User: How can a small protein grip a site that mixes greasy side chains and exposed strand backbone with polar, charged loops? My target is protein HRI1 from Pleurotus.

Target sequence: MPASISIRTGIRWIHITADSADETKWGEWSEPTDTVVLTASNGWFLDVRFLRDGGELDWAFAGRRSVKGKITKFEHMIDSRTTDAETVVDEGENMEMEDGSIVERGKMVNPATGSLMVYEEKWHEEESSGGLIIRRKGKQDVWQAIVGDYQLGLGRYQDGGFWAWQARKKDGVWQRIHATKNADPEDSHWLILANE

Starting minibinder: MIQSIDLDRRDIRRSASMLRRFLEAHRAGDSSNPHIASLRIIAGDDEALIAEAEQMLAKVEANADEEEVTMRLTPTGFNFFPHVLYEASRE

A model of the two together, with the target as the first chain:
């Protein structure tokens, strides 16, 4: 399975009325974020989401994807919304549509309700011949990735503050598209998680 | 502050090849190879980075037959070296 770039184009949640629980009754599609996921062929990934309105960080996390049967599980090892990343439930099933887009159906905490809810996400996915993911151990947990013309970074300061950024290569030049803060690395030892 | 990154034999050899070609292209002003052009844009005309890239090349060449090497890079060098690894993997 090659390295990939996944861009979210929509999200919707199951809509339940007081009179019935109709599993086919979905809310409206919306896309409030600029969401980029970079995944290496060995399953390491970074997912960074910025709100389109105001440009603030919505959610950033990294870890490892695994597949069991038809279910894809995204293990969180660092997560902007919690310091207990291992407790996050993030799993789903992908369905390829006739137009080539991917719909992921799964369960995750809906930030608007605080509850675990059924969702569908639409993705545009591009394969890449190579990907680099590195992680810094030390005073600060930092992850960076380059896949195709996309680059992501994220980390957590010792005081708990979270930072992330997205970059794109346009006309041969890398440009930061979104960022919270840039963190200069301190003395640390970096591990190559993927280089393919 | 100094950044450390461990390379295995494949990455030692691939980075040596890419660094050598990058430095040759830098001296010649040559951006005809798209992977090299990407690195030249990132590096710009930063002479301290170019000097560090020469040291990177010497290190990986001296260790071409080793199972691994630890690269020790300045922050500026570390902002560059992952791109060397990435572009080398694309070939």
């Amino acid at each position: 399975m090659p390295a990939s770039i996944s861009i979210r184009t929509g999200i919707r949640w199951i809509h339940i009325t007081a009179d019935s629980a109709d599993e086919t009754k979905w809310g409206e599609w919306s896309e409030p974020t600029d969401t980029v996921v970079l995944t290496a062929s060995n399953g390491w990934f970074l997912d960074v989401r910025f709100l389109r309105d105001g440009g603030e960080l919505d959610w950033a996390f990294a870890g490892r994807r695994s597949v069991k049967g038809k279910i894809t599980k995204f293990e969180h090892m660092i997560d902007s919304r919690t310091t207990d990343a291992e407790t996050v439930v993030d799993e789903g099933e992908n369905m390829e549509m006739e137009d080539g887009s991917i719909v992921e159906r799964g369960k995750m905490v809906n930030p608007a309700t605080g509850s675990l809810m059924v969702y569908e996400e639409k993705w545009h996915e591009e394969e890449s011949s190579g990907g680099l993911i590195i992680r810094r151990k030390g005073k600060q947990d930092v992850w960076q990735a380059i896949v195709g013309d996309y680059q992501l970074g994220l980390g957590r300061y010792q005081d708990g503050g979270f930072w992330a950024w997205q970059a794109r290569k346009k006309d041969g030049v890398w440009q930061r598209i979104h960022a919270t803060k840039n963190a200069d690395p301190e003395d640390s030892h970096w591990l190559i998680l993927a280089n393919e | 502050m100094i950044q450390s990154i461990d390379l295995d034999r494949r990455d030692i050899r691939r980075s040596a090849s890419m660094l050598r070609r990058f430095l040759e292209a830098h001296r010649a002003g040559d951006s005809s190879n798209p992977h090299i052009a990407s690195l030249r844009i990132i590096a710009g005309d930063d002479e301290a980075l170019i000097a560090e890239a020469e040291q990177m090349l010497a290190k990986v060449e001296a260790n071409a037959d080793e199972e691994e090497v630890t690269m020790r890079l300045t922050p500026t060098g570390f902002n560059f070296f992952p791109h060397v690894l990435y572009e080398a993997s694309r070939e």

Reply: It has to cover nonpolar surface while replacing the hydrogen bonds that polar groups make with water. The starting binder pairs its first strand with target S188 and W190, and lays its fourth helix across target L132, I134, I146 and W174. Every verdict on binding here comes from computed structures, and nothing is measured. Each candidate is compared with the template, the best design so far.

User: What does the binder mutation Q3->K do?

Reply: The predicted effect is negative. Q3, on the first strand, hydrogen-bonds to target S188, W190 and the backbone of E186. With lysine, the binder cannot be placed reliably. An amide both donates and accepts hydrogen bonds, whereas lysine only donates, which may be the problem.

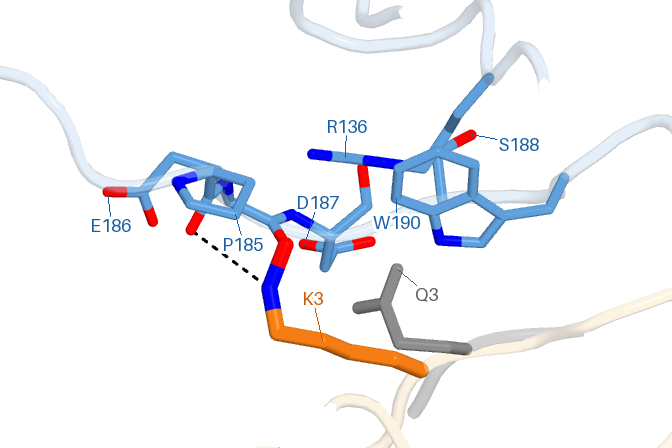
Q3->K near target E186, S188 and W190, with the old side chain gray, the new one orange and target residues blue. Only one of the repeated predictions is pictured each time, with dashes for its possible hydrogen bonds; some don't hold up in repeat predictions, and the text doesn't count them.

User: And I5->V, on the same strand?

Reply: This candidate is a poorer predicted binder. I5 rests against target W190 and I192, while the valine version has no dependable docking arrangement. Being one carbon smaller, valine perhaps fails to fill that patch.

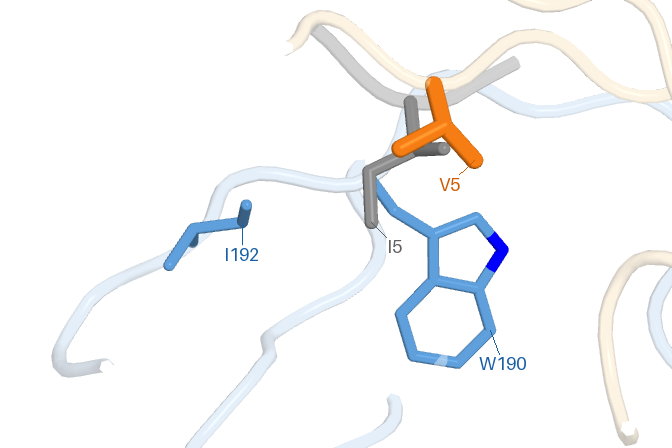
I5->V, superimposed on the template's pose, beside target W190 and I192.

User: What about E87->D in the fourth helix?

Reply: Predicted binding is essentially unchanged, so E87 stays. The shorter aspartate loses the salt bridge to target K169, while binder Y86 picks up target V147. That bridge appears dispensable here.

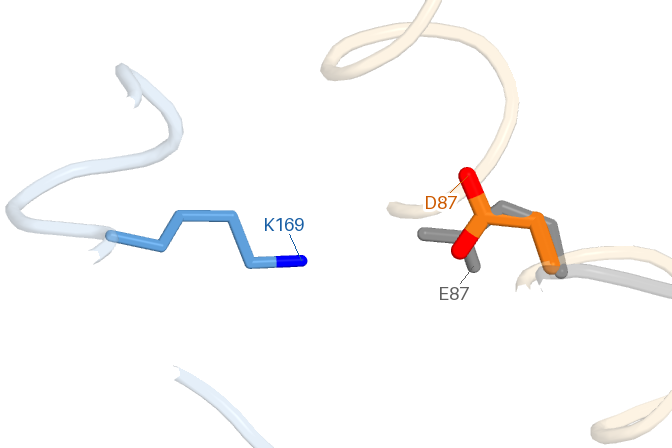
E87->D beside target K169.

User: How does I5->F fare?

Reply: The predicted effect is neutral, and I5 remains. Phenylalanine keeps target W190 and I192 and also reaches I134, but binder H83 loses target I146. Given the valine result, this position seems to need a minimum of nonpolar bulk, with no reward for more.

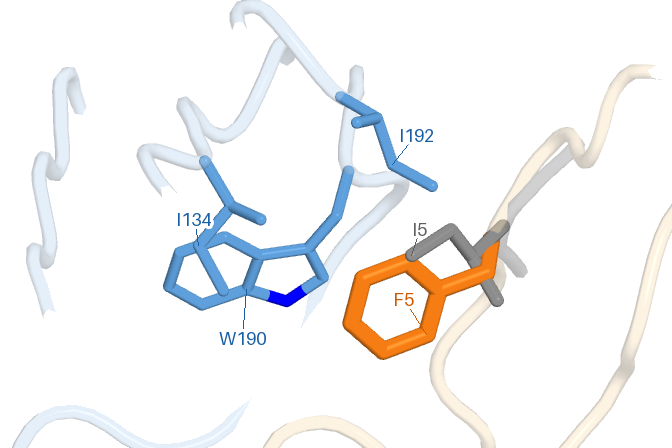
I5->F among target I134, W190 and I192.

User: What happens with P82->L?

Reply: It is a far better predicted binder and becomes the template. P82, in the fourth helix, only grazes target L132, I134 and I146, whereas leucine settles against L132 and I134. It probably fills a hydrophobic gap, and restoring a backbone NH may also steady the helix. Elsewhere, binder S4 and R14 gain hydrogen bonds, while binder I42 and H83 lose some packing.

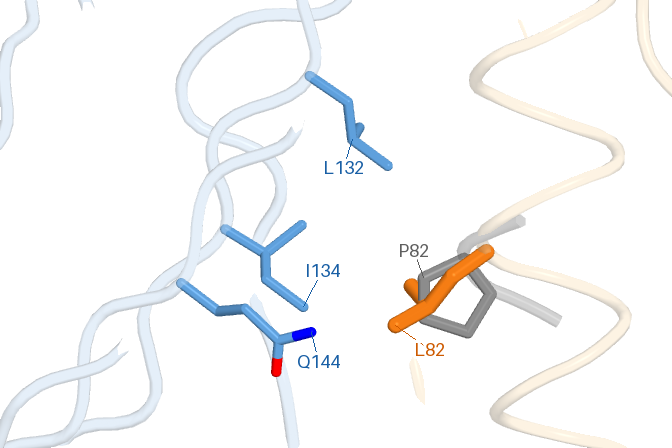
P82->L with target L132, I134 and Q144.

User: And Y86->H, a turn further along?

Reply: The predicted effect is positive, so the mutation is carried forward. Histidine preserves tyrosine's contacts with target I146 and V147 and its hydrogen bond to the G148 backbone, but gives up G131 and L132. Among other shifts, binder S38 and E87 now engage target K169. The smaller ring may let the helix sit more comfortably.

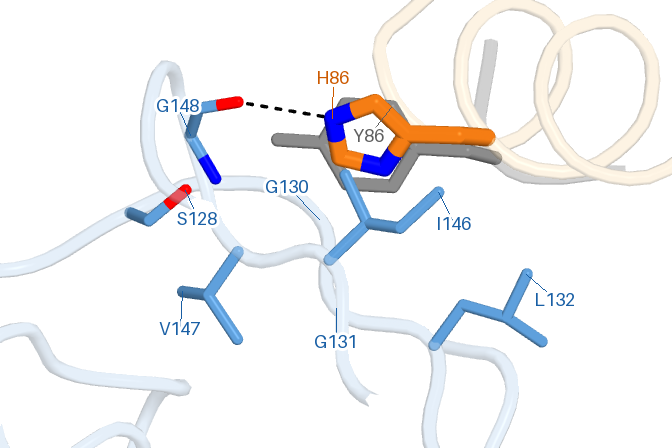
Y86->H near target G131, L132, I146, V147 and G148.

User: What does I42->P do in the second helix?

Reply: It makes a poorer predicted binder. Isoleucine leans on target W174, while proline finds no lasting partner. Binder S38 and I41 also let go of target K169 and G172, suggesting that proline distorts this helix as well as removing a nonpolar contact.

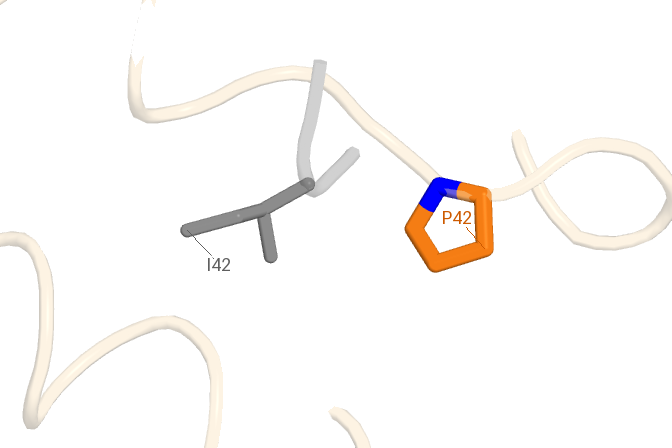
I42->P, with the old binder superimposed on the new pose and no target residue near enough to draw.

User: How about D11->L in the first helix?

Reply: This is a better predicted binder, and it takes over as the template. Aspartate hydrogen-bonds to target N195, whereas leucine lies against both N195 and I192, plausibly extending the hydrophobic interface. Binder L85 and S89 gain contacts too, including with target L132 and G131 respectively.

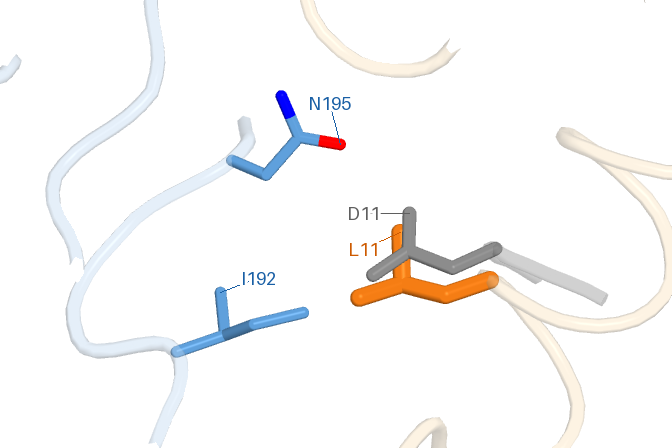
D11->L beside target I192 and N195.

User: And its neighbour, R10->L?

Reply: Here the predicted effect is negative. Arginine hydrogen-bonds to the backbone of target N195, which a leucine side chain cannot do, and no steady contact replaces that bond. Binder R14 also loses a hydrogen bond to N195. This position likely suits a long polar donor.

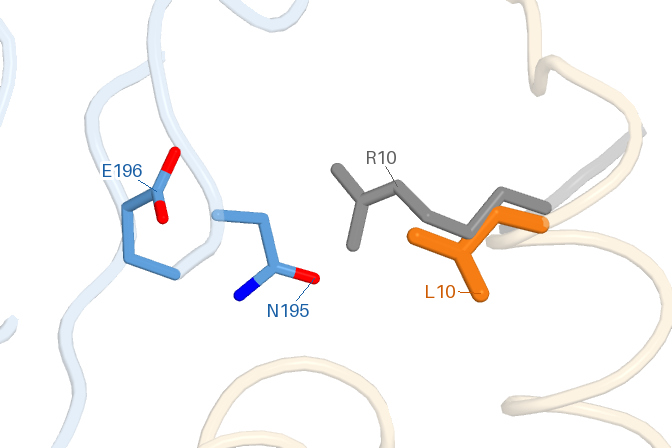
R10->L near target N195 and E196.

User: What comes of S4->T on the strand?

Reply: Predicted binding stays level, and the template keeps S4. Both residues pair with the backbone of target S188 and W190 and touch H189. Threonine adds a hydrogen bond to H189 without evident benefit, so the backbone pairing probably matters more.

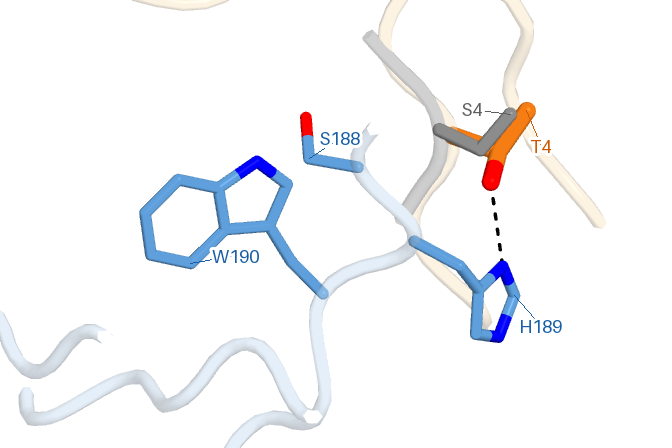
S4->T alongside target S188, H189 and W190.

User: What about R90->Q in the fourth helix?

Reply: The candidate is a poorer predicted binder. R90 has a backbone hydrogen bond with target S129, lies against G148 and forms a salt bridge with D149, though it sits near the like charge of K169. Glutamine merely brushes these loops, and binder R14, L85 and S89 lose hydrogen bonds. The end of the helix may be less securely seated.

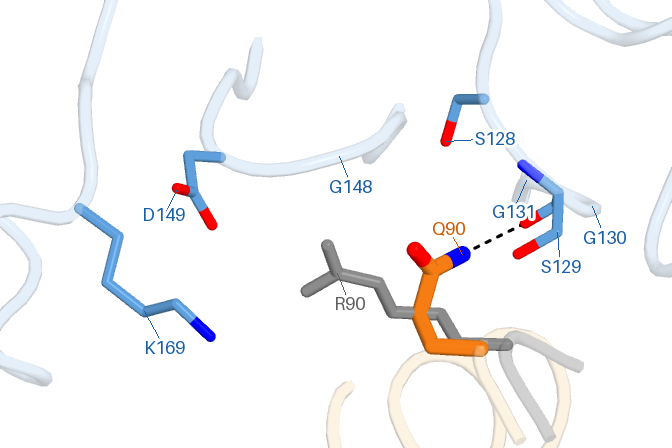
R90->Q near target S129, G148, D149 and K169.

User: How does L7->E turn out?

Reply: The predicted effect is strongly negative. L7, on the first strand, only skims target I192, yet glutamate leaves no trustworthy model of the complex. So light a contact does not explain the result. Leucine may support the binder's own core, where a charge would be costly.

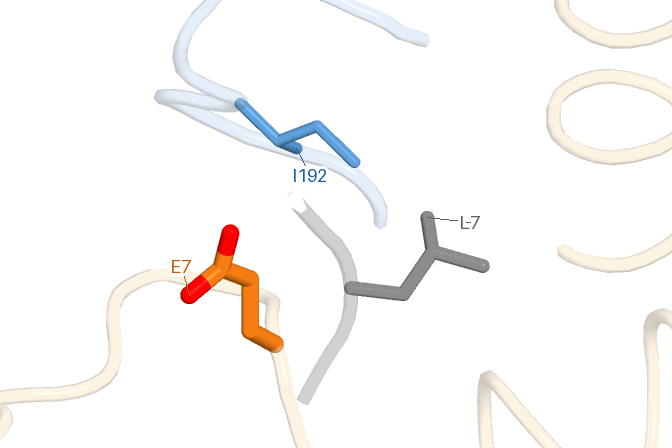
L7->E, superimposed on the template's pose, near target I192.

User: And R90->L?

Reply: It makes no appreciable difference to predicted binding, so R90 stays. Leucine loses the salt bridge to target D149, but keeps the backbone hydrogen bond with S129 and rests on G130. Charge therefore seems optional. Arginine and leucine both hold close to this loop, which glutamine does not.

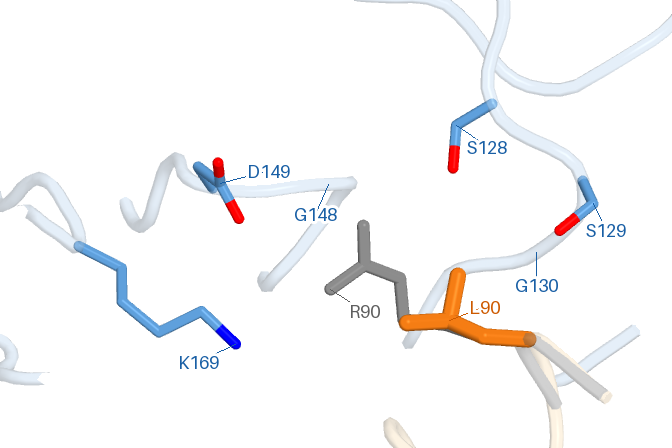
R90->L near target S129, G130 and D149.

User: What does H83->E do in that helix?

Reply: The predicted effect is neutral, leaving H83 in place. Glutamate touches target W174 as histidine does and adds a hydrogen bond to it. Binder S38, I42 and R90 lose contacts, which may cancel any gain.

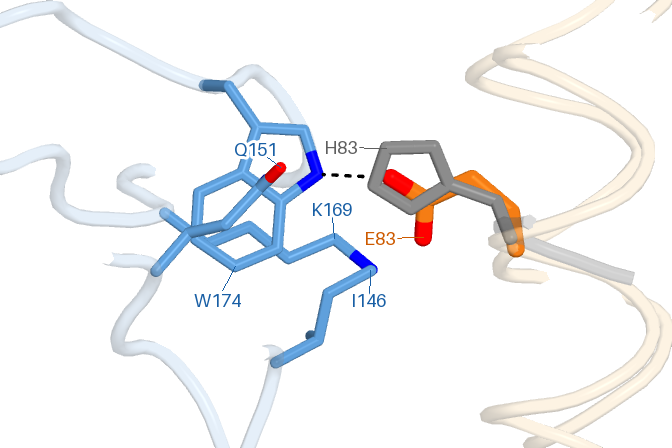
H83->E with target I146, Q151, K169 and W174.

User: And H83->W?

Reply: That gives a far poorer predicted binder. Tryptophan reaches target I146 and Q151 as well as W174, but binder I41 and I42 come away from target G172 and W174. The large ring may crowd out the second helix, so extra contact at one residue can come at the expense of the wider fit.

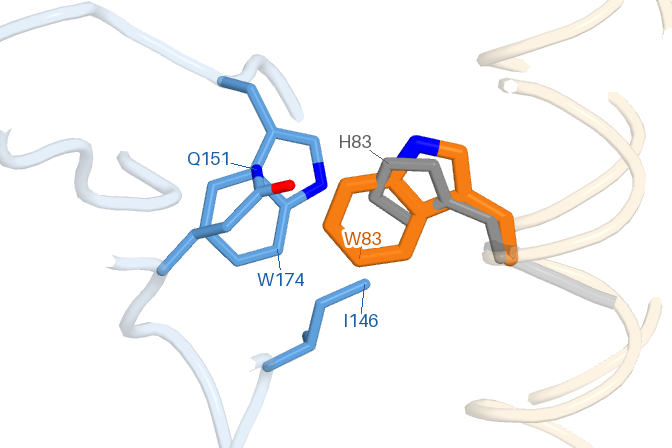
H83->W with target I146, Q151 and W174.

User: What about L11->F?

Reply: Its predicted effect is negative, so leucine stays. Phenylalanine meets the same target residues, I192 and N195, but binder R10 and R14 lose hydrogen bonds to the backbone of target N195 and E196. Despite new contacts, including a salt bridge from binder R10 to target E196, the ring seems to fit less well.

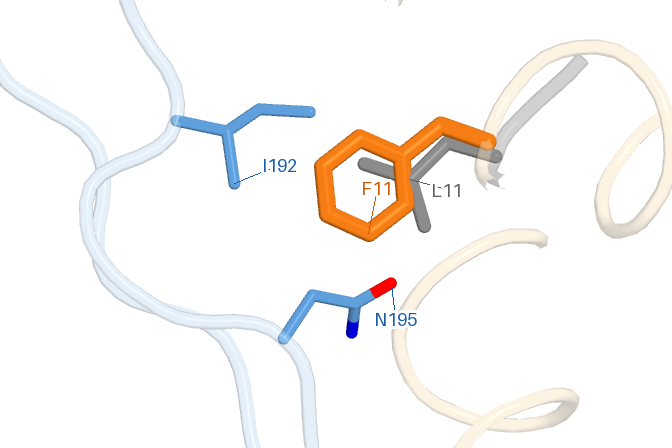
L11->F beside target I192 and N195.

User: Which design comes out best overall?

Reply: The one carrying D11->L/P82->L/Y86->H. It is a far better predicted binder than the starting design, and its interface is modelled with confidence.

Its sequence: MIQSIDLDRRLIRRSASMLRRFLEAHRAGDSSNPHIASLRIIAGDDEALIAEAEQMLAKVEANADEEEVTMRLTPTGFNFFLHVLHEASRE

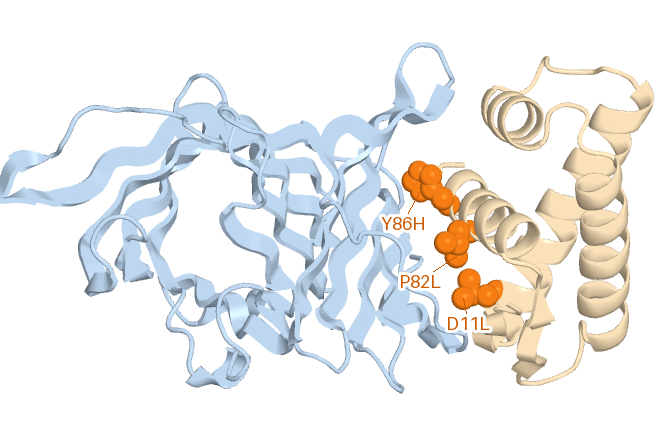
The whole final complex, with the target pale blue, the binder pale orange and the side chains from D11->L/P82->L/Y86->H as orange spheres.

User: So what does this target want from a binder?

Reply: The predictions favor a paired strand beside a well-fitted hydrophobic surface. On the strand, binder position 4 supplies backbone bonds to target S188 and W190, Q3 offers an amide to W190, and isoleucine or phenylalanine at position 5 covers W190 and I192. Binder F78 and L82 cover target I134, with L82 also on L132. Binder L11 meets target I192, and binder I42 meets target W174.

Around that surface, they favor a compact hydrogen-bonding ring at binder position 86, arginine at 10 to reach the target's backbone, and arginine or leucine at 90 against the target's S129 loop. They disfavor lysine at 3, valine at 5, glutamate at 7, leucine at 10, proline at 42, glutamine at 90, and bulky rings such as phenylalanine at 11 or tryptophan at 83.